# Fitting a nanobody to a Wgr family protein

How can a binder cover greasy side chains when charged ones lie right beside them? That is the problem posed by this site on a Wgr family protein from Gammaproteobacteria, where a helix mixes leucine, valine and alanine with acidic residues, next to a tryptophan from a strand. Burying hydrocarbon usually pays, while taking water away from a carboxylate calls for a replacement partner.

Target sequence: MSDRIQLEPKQGINLMQPWRWENETRWYEVELTQDLFGDWLLVRRWGGLHSRHHGKKTERVFDQHAGLAMVEKIDEERKARKPPYFRMNSKHQ

Starting nanobody (VHH): EVQLVESGGGLVQAGGSLRLFCAASGFTVEDYVMAWLRQAPGKRREWVADIYSIGALLYADSVKDRFTISRDNAKNTVSLQMNSLKPEDTAIYFCARPKKFGPPRSPITDENVEYWGQGTQVTVSS

Modelled complex:
């Protein structure tokens, strides 16, 4: 079974990472990656658009599917915020 | 009401190609994870491919580089392009919408699926 995000020419998976959301004042980013041991890591970063300070959190996820499911959940959460964030990587969609 | 209707199955020679379609109604495919699974005679249903609302794609190793999952948001359909078909690809292929919430996913299984299509038969002759 494939545990990796696909780098397909038709889909351009590399163009989708990091996933980024913004509202008028703040940003939020997520990346799904592997460490030196092959363990899957979900890396979150966040901050204000006009600030050089930002937070970062890294957590291990069970596998690639679990990581992508978590990114899906984060997308829903960012869009449900007040004010809502909008995902930036698909401006034409 | 949520419905998933597969089409495009049939008989094809080994090495040939088929394209399966899944027409969805009652929801917008762009907003959900959509999956293809298959069941060969006498075997458990196995996961084939996912397309995520965030744009990511995953494939089972057995079909990687031969199958392509895609969606057409204007037509509210999900497709599976199957190239270089082998006799072991013979199965009933199901379109599925996995549950949004639940335990963390390993491969998508019957327990992780909220809605199923009826299935479409693909037969690959040697």

All structures and binding outcomes here are computed predictions, not measurements. Numbering is sequential along each chain and follows no antibody scheme. Every edit is made on the binder, and each step is compared with the current lead, initially the starting design.

## CDR2 and the target helix

Problem 1. Binder I54 packs against target W19, V71, E72, D75 and R87, and its backbone hydrogen-bonds to W19. Is I to T at position 54 predicted to be favourable or unfavourable for binding?

Solution. Unfavourable, with no reliable pose predicted. Threonine keeps the branched shape but probably pays for bringing a hydroxyl into a partly greasy pocket.

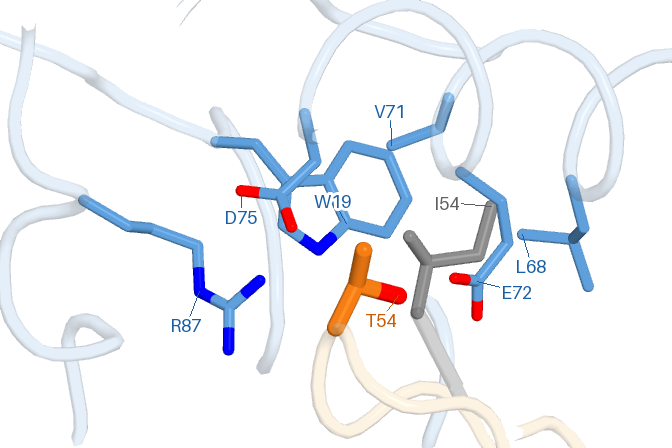
I to T at position 54, with the old side chain gray, the new one orange, and target residues including W19, V71 and E72 blue. Throughout, dashed lines are the polar contacts of just the one model drawn; the discussion ignores those that don't recur across predictions.

Problem 2. Binder S53 hydrogen-bonds to target E72 and R87 through its backbone, and to E72 through its hydroxyl. Does S to Y at position 53 leave predicted binding increased, decreased or unchanged?

Solution. About unchanged in the prediction, so serine stays. Tyrosine lies against target E72 and bonds to its backbone, perhaps offsetting lost contacts, including binder V33 with target E72 and binder I54 with target D75.

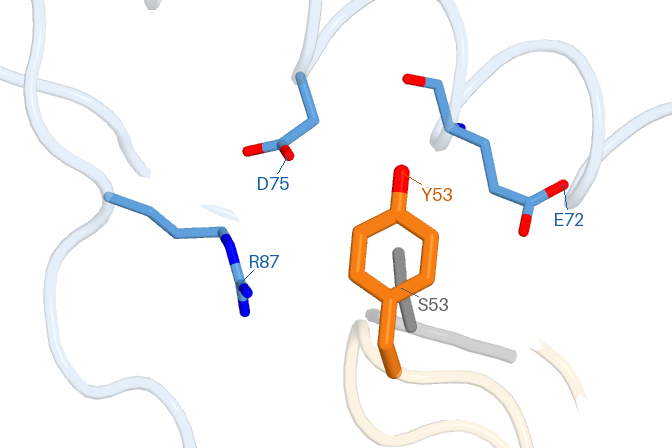
S to Y at position 53, beside target E72, D75 and R87.

Problem 3. Binder I54 fills the pocket by target W19, while binder L57 pairs backbones with target Q6. Where do I to Q at position 54 and L to T at position 57 together belong: stronger binder, weaker binder or no change?

Solution. A much weaker predicted binder, with no dependable pose. Polarity in the pocket is again a plausible cause, though the edits cannot be separated.

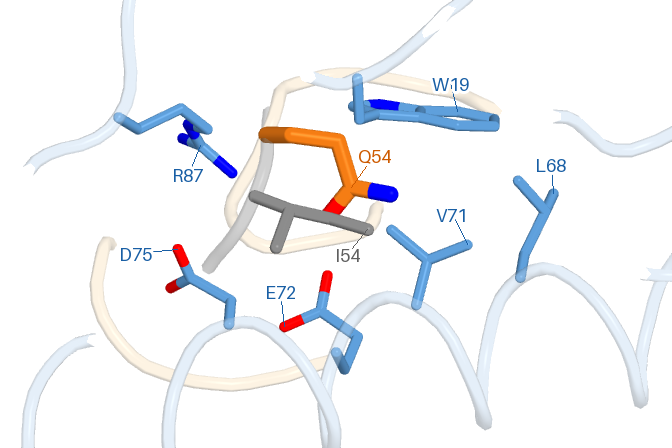
I to Q at position 54, among target W19, V71, E72 and R87.

Problem 4. Binder Y52 rests on target L68 and E72, and binder Y59 on target Q6. Is combining Y to L at position 52 with Y to F at position 59 favourable or unfavourable?

Solution. Unfavourable for predicted binding. Both new side chains only graze their partners, and the binder shifts. Binder D31 gains a salt bridge to target K79, but binder K100 loses its bridge to target E76. Looser packing may be responsible.

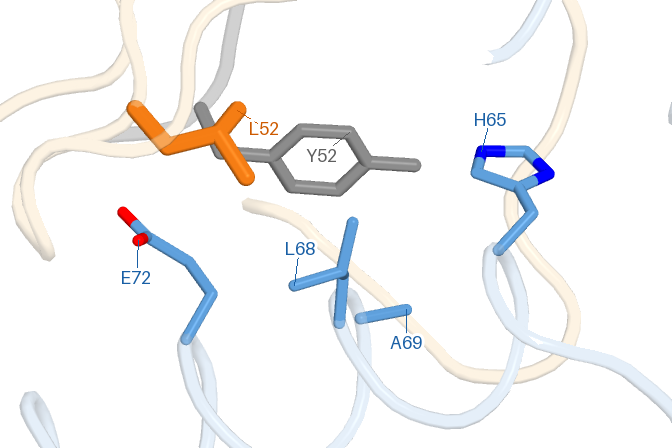
Y to L at position 52, facing target H65, L68, A69 and E72.

Problem 5. Consider binder Y52 alone, with its ring on target L68 and E72. After Y to T at position 52, is modelled binding increased, decreased or unchanged?

Solution. Sharply decreased, and the prediction cannot place the binder reliably. Threonine is probably too short to cover the helix as the ring does.

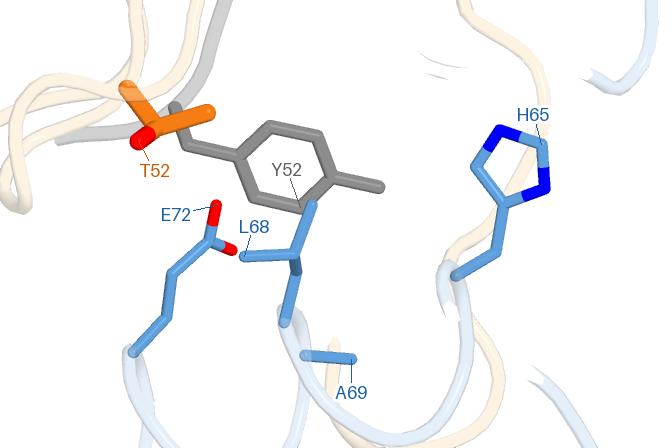
Y to T at position 52, facing target H65, L68, A69 and E72.

Problem 6. Binder L57 shares a backbone hydrogen bond with target Q6. Which bin fits L to E at position 57: stronger binder, weaker binder or no change?

Solution. Essentially no predicted change, so leucine stays. Glutamate finds no lasting partner, and the shifted pose brings binder P104 onto target A69. The backbone bond appears dispensable.

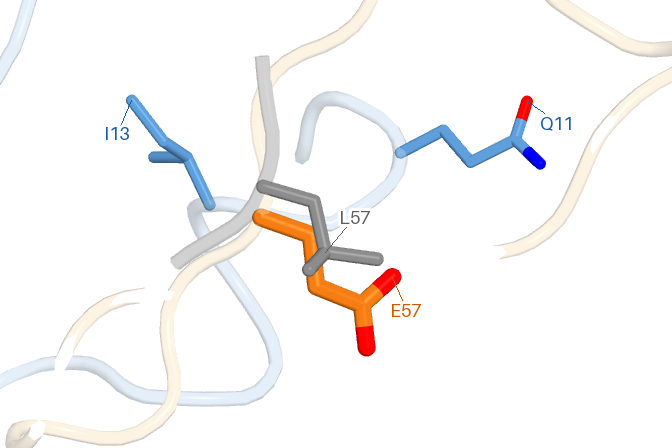
L to E at position 57, near target Q11 and I13.

Problem 7. The hydroxyl of binder S53 bonds to target E72. Is S to Q at position 53 favourable or unfavourable?

Solution. Predicted to be unfavourable. Glutamine keeps the backbone bonds but loses the side-chain bond, and as the pose moves, binder I54 loses its bond to target W19. Since tyrosine is tolerated, the likely trouble is hydrogen-bond geometry more than size.

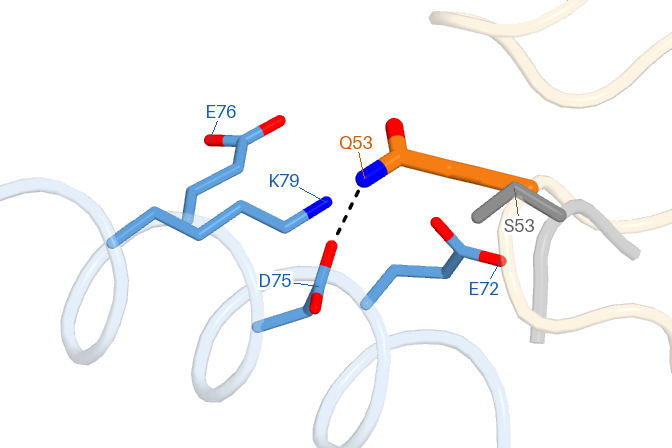
S to Q at position 53, beside target E72, D75, E76 and K79.

Problem 8. Binder G55 just brushes target M16. Does G to V at position 55 increase binding in the model, decrease it or leave it unchanged?

Solution. Predicted binding decreases greatly, and no trustworthy pose emerges. Glycine may allow a tight turn or a close approach that valine cannot.

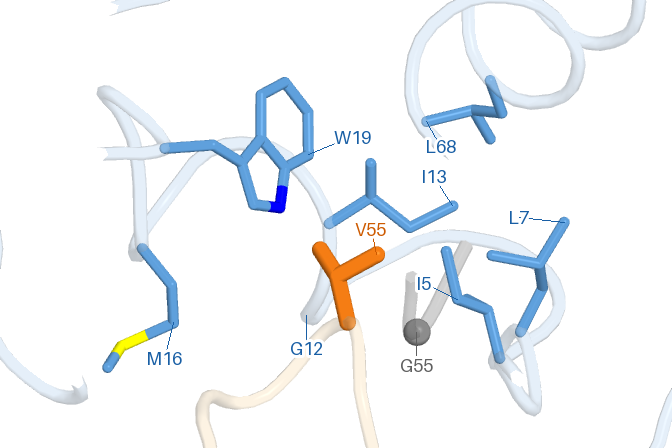
G to V at position 55, with target residues including I13, M16, W19 and L68.

Problem 9. Binder I54 nestles among target W19, V71, E72, D75 and R87. Does I to V at position 54 give a stronger binder, a weaker binder or no change?

Solution. A stronger predicted binder, which becomes the current lead. Valine keeps these partners and, in an adjusted pose, adds a backbone bond to target E72. Shaped like threonine but nonpolar, it probably lets the loop settle without burying a hydroxyl.

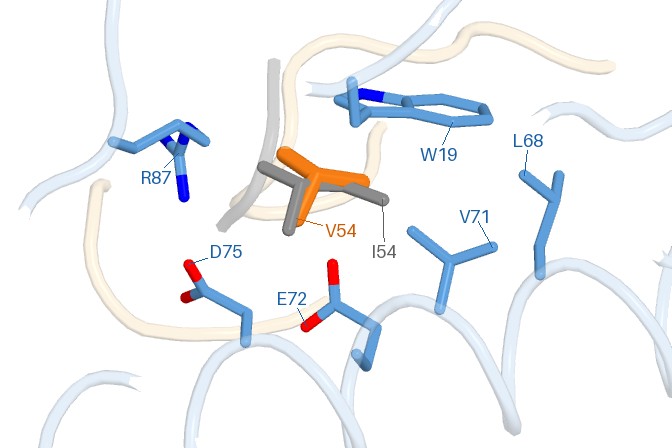
I to V at position 54, among target W19, V71, E72 and R87.

Problem 10. With V54 in the binder, its Y52 still lies on target L68 and E72. Is Y to L at position 52, on its own, favourable or unfavourable?

Solution. Unfavourable in the prediction. Leucine reaches both partners, but the pose moves and binder W47 and D50 lose contact with target H65. A flat ring seems to seat the surrounding interface better.

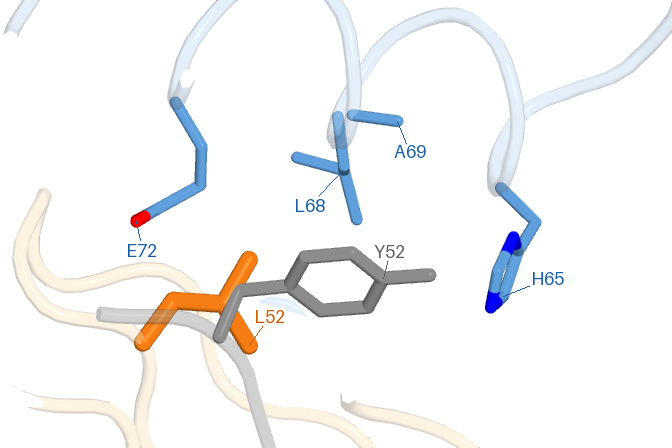
Y to L at position 52, alongside target H65, L68, A69 and E72.

Problem 11. Start again from binder Y52 against target L68 and E72. With Y to V at position 52, is expected binding increased, decreased or unchanged?

Solution. Greatly decreased, with no convincing pose computed. Valine fares poorly just as threonine does, suggesting that reach and area matter more here than polarity.

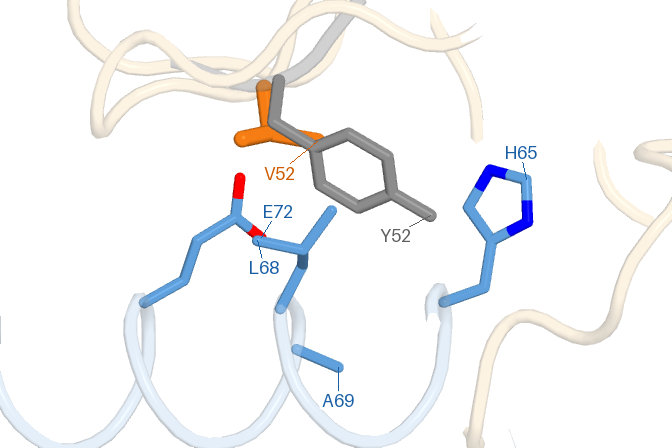
Y to V at position 52, alongside target H65, L68, A69 and E72.

## CDR1, CDR3 and their neighbours in CDR2

Problem 12. Binder L57 now touches target Q6, L7 and E8, while binder F101 skims target A69. How would you sort L to H at position 57 plus F to I at position 101: stronger binder, weaker binder or no change?

Solution. A weaker binder is predicted. In the shifted pose, histidine meets target G12 instead, and isoleucine has no stable contact. Lost packing at either position could contribute.

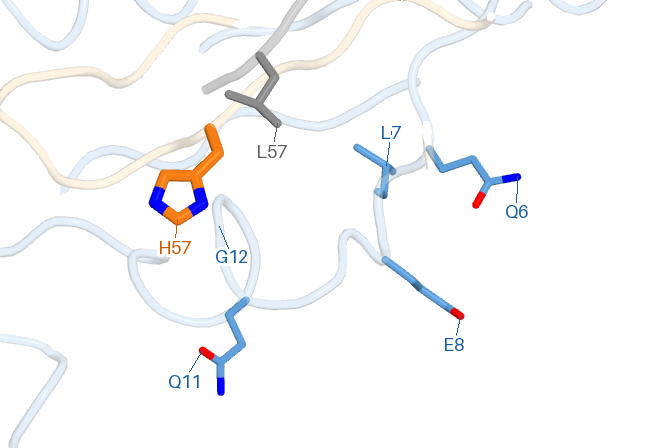
L to H at position 57, near target Q6, L7, E8 and G12.

Problem 13. Binder Y52 covers target L68 and E72, and binder S106 now lightly touches target D63 and H65. Are Y to W at position 52 and S to G at position 106 jointly favourable or unfavourable?

Solution. Favourable for predicted binding, and both enter the current lead. Tryptophan spans target H65, L68, A69 and E72, while the glycine backbone bonds to target D63 and H65. The broader ring, the more pliable loop or both may help.

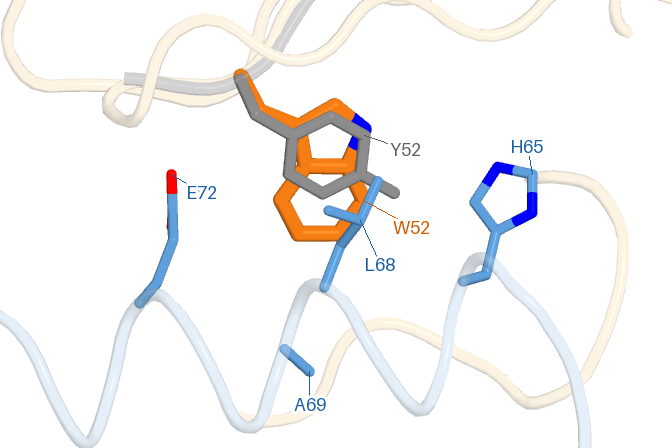
Y to W at position 52, facing target H65, L68, A69 and E72.

Problem 14. Binder V33 makes only glancing contact with target E72. Does V to H at position 33 leave computed binding increased, decreased or unchanged?

Solution. Increased in the prediction, so H33 is carried forward. Histidine also only grazes target E72, and the contacts do not explain the gain.

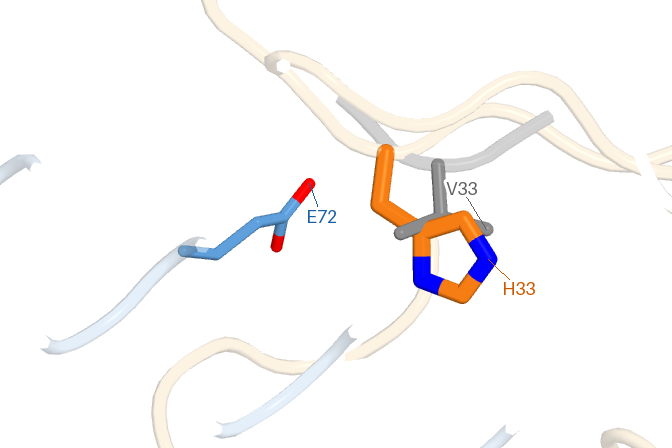
V to H at position 33, near target E72.

Problem 15. Binder K100 forms a salt bridge with target E76, and binder P107 leans on target H65. Which bin takes K to Y at position 100 with P to T at position 107: stronger binder, weaker binder or no change?

Solution. A far weaker predicted binder. Neither replacement holds a contact, and the shifted binder loses its W47 packing on target H65 and its G106 bond to target D63. Losing the charge, the rigid proline or both probably unseats CDR3.

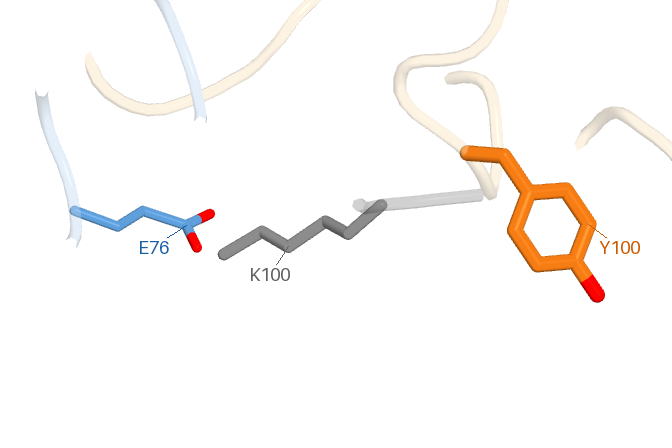
K to Y at position 100, near target E76.

Problem 16. Binder L57 rests against target E8, while binder P98 has no persistent target contact. Is L to I at position 57 plus P to L at position 98 favourable or unfavourable?

Solution. Predicted to be unfavourable. Isoleucine keeps target E8 and adds a backbone bond to target Q6, while binder L98 stays unengaged. These contacts do not account for the decline, though proline may help shape CDR3.

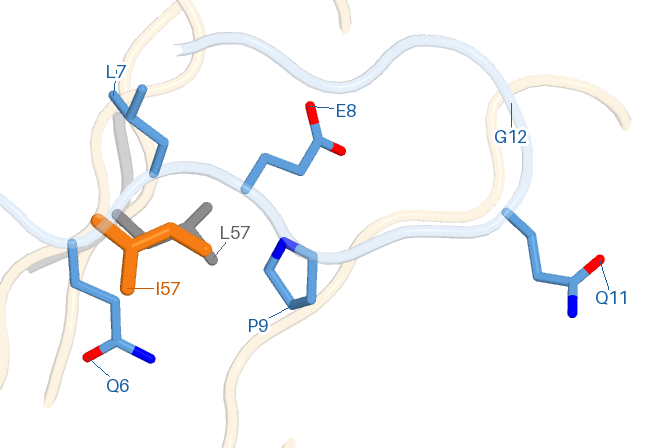
L to I at position 57, near target Q6, L7 and E8.

Problem 17. Binder P104 only brushes target A66. After P to Y at position 104, is modelled binding increased, decreased or unchanged?

Solution. Roughly unchanged in the prediction, so proline stays. Tyrosine lies against target H65 and A69, but the extra packing may only repay a loss of loop rigidity.

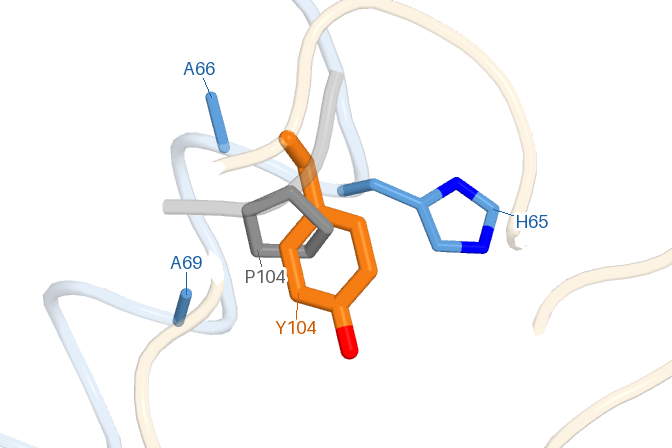
P to Y at position 104, beside target H65, A66 and A69.

Problem 18. Binder G55 grazes target M16, and binder P107 sits against target H65. Do G to V at position 55 and P to Q at position 107 give a stronger binder, a weaker binder or no change?

Solution. A much weaker predicted binder, without a reliable pose. Valine alone is very damaging in step 8 and may suffice here, leaving glutamine's share unknown.

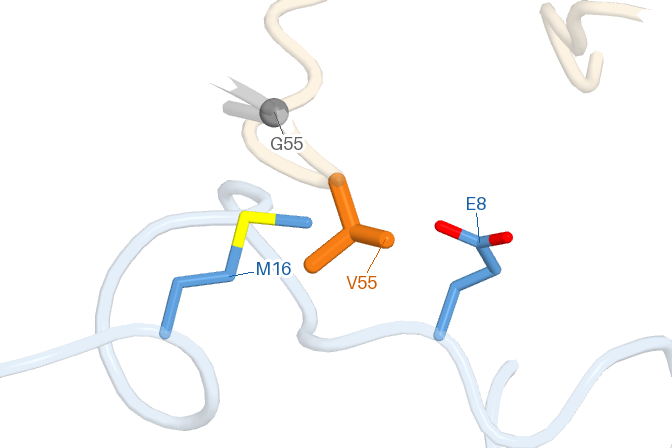
G to V at position 55, with the variant laid onto the earlier design's pose near target E8 and M16.

## The whole interface

The best design is the current lead from step 14, predicted to bind far better than the start. It carries V to H at position 33, Y to W at position 52, I to V at position 54 and S to G at position 106.

Final sequence: EVQLVESGGGLVQAGGSLRLFCAASGFTVEDYHMAWLRQAPGKRREWVADIWSVGALLYADSVKDRFTISRDNAKNTVSLQMNSLKPEDTAIYFCARPKKFGPPRGPITDENVEYWGQGTQVTVSS

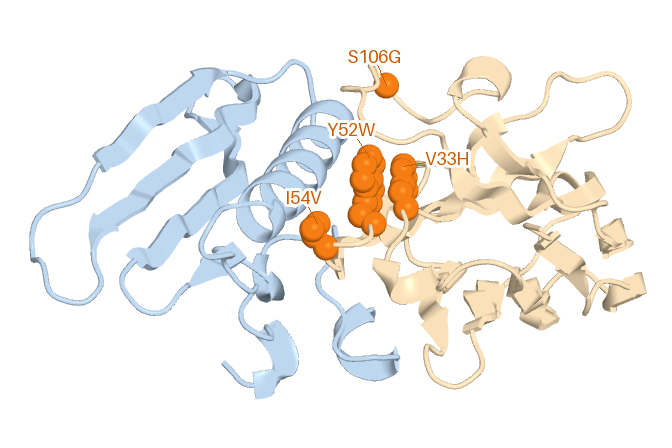
The whole final complex, with the target pale blue, the binder pale orange and side chains that differ from the start as orange spheres.

The predictions favour an interface centred on CDR2. Binder position 52 wants a broad aromatic ring across target L68 and E72, and position 54 a compact nonpolar side chain, best of those tried valine, beside target W19 and V71. Between them, serine at 53 supplies a hydrogen bond to target E72, with tyrosine tolerated. Glycine is preferred at 55, and histidine at 33 in CDR1.

In CDR3, the favoured arrangement pairs binder K100 with target E76, the binder G106 backbone with target D63, and binder P107 with target H65, although each is edited only alongside another position. The predictions argue against short or aliphatic replacements at binder position 52, glutamine at 53, polar groups at 54, valine's bulk at 55, and giving up K100 and P107 together.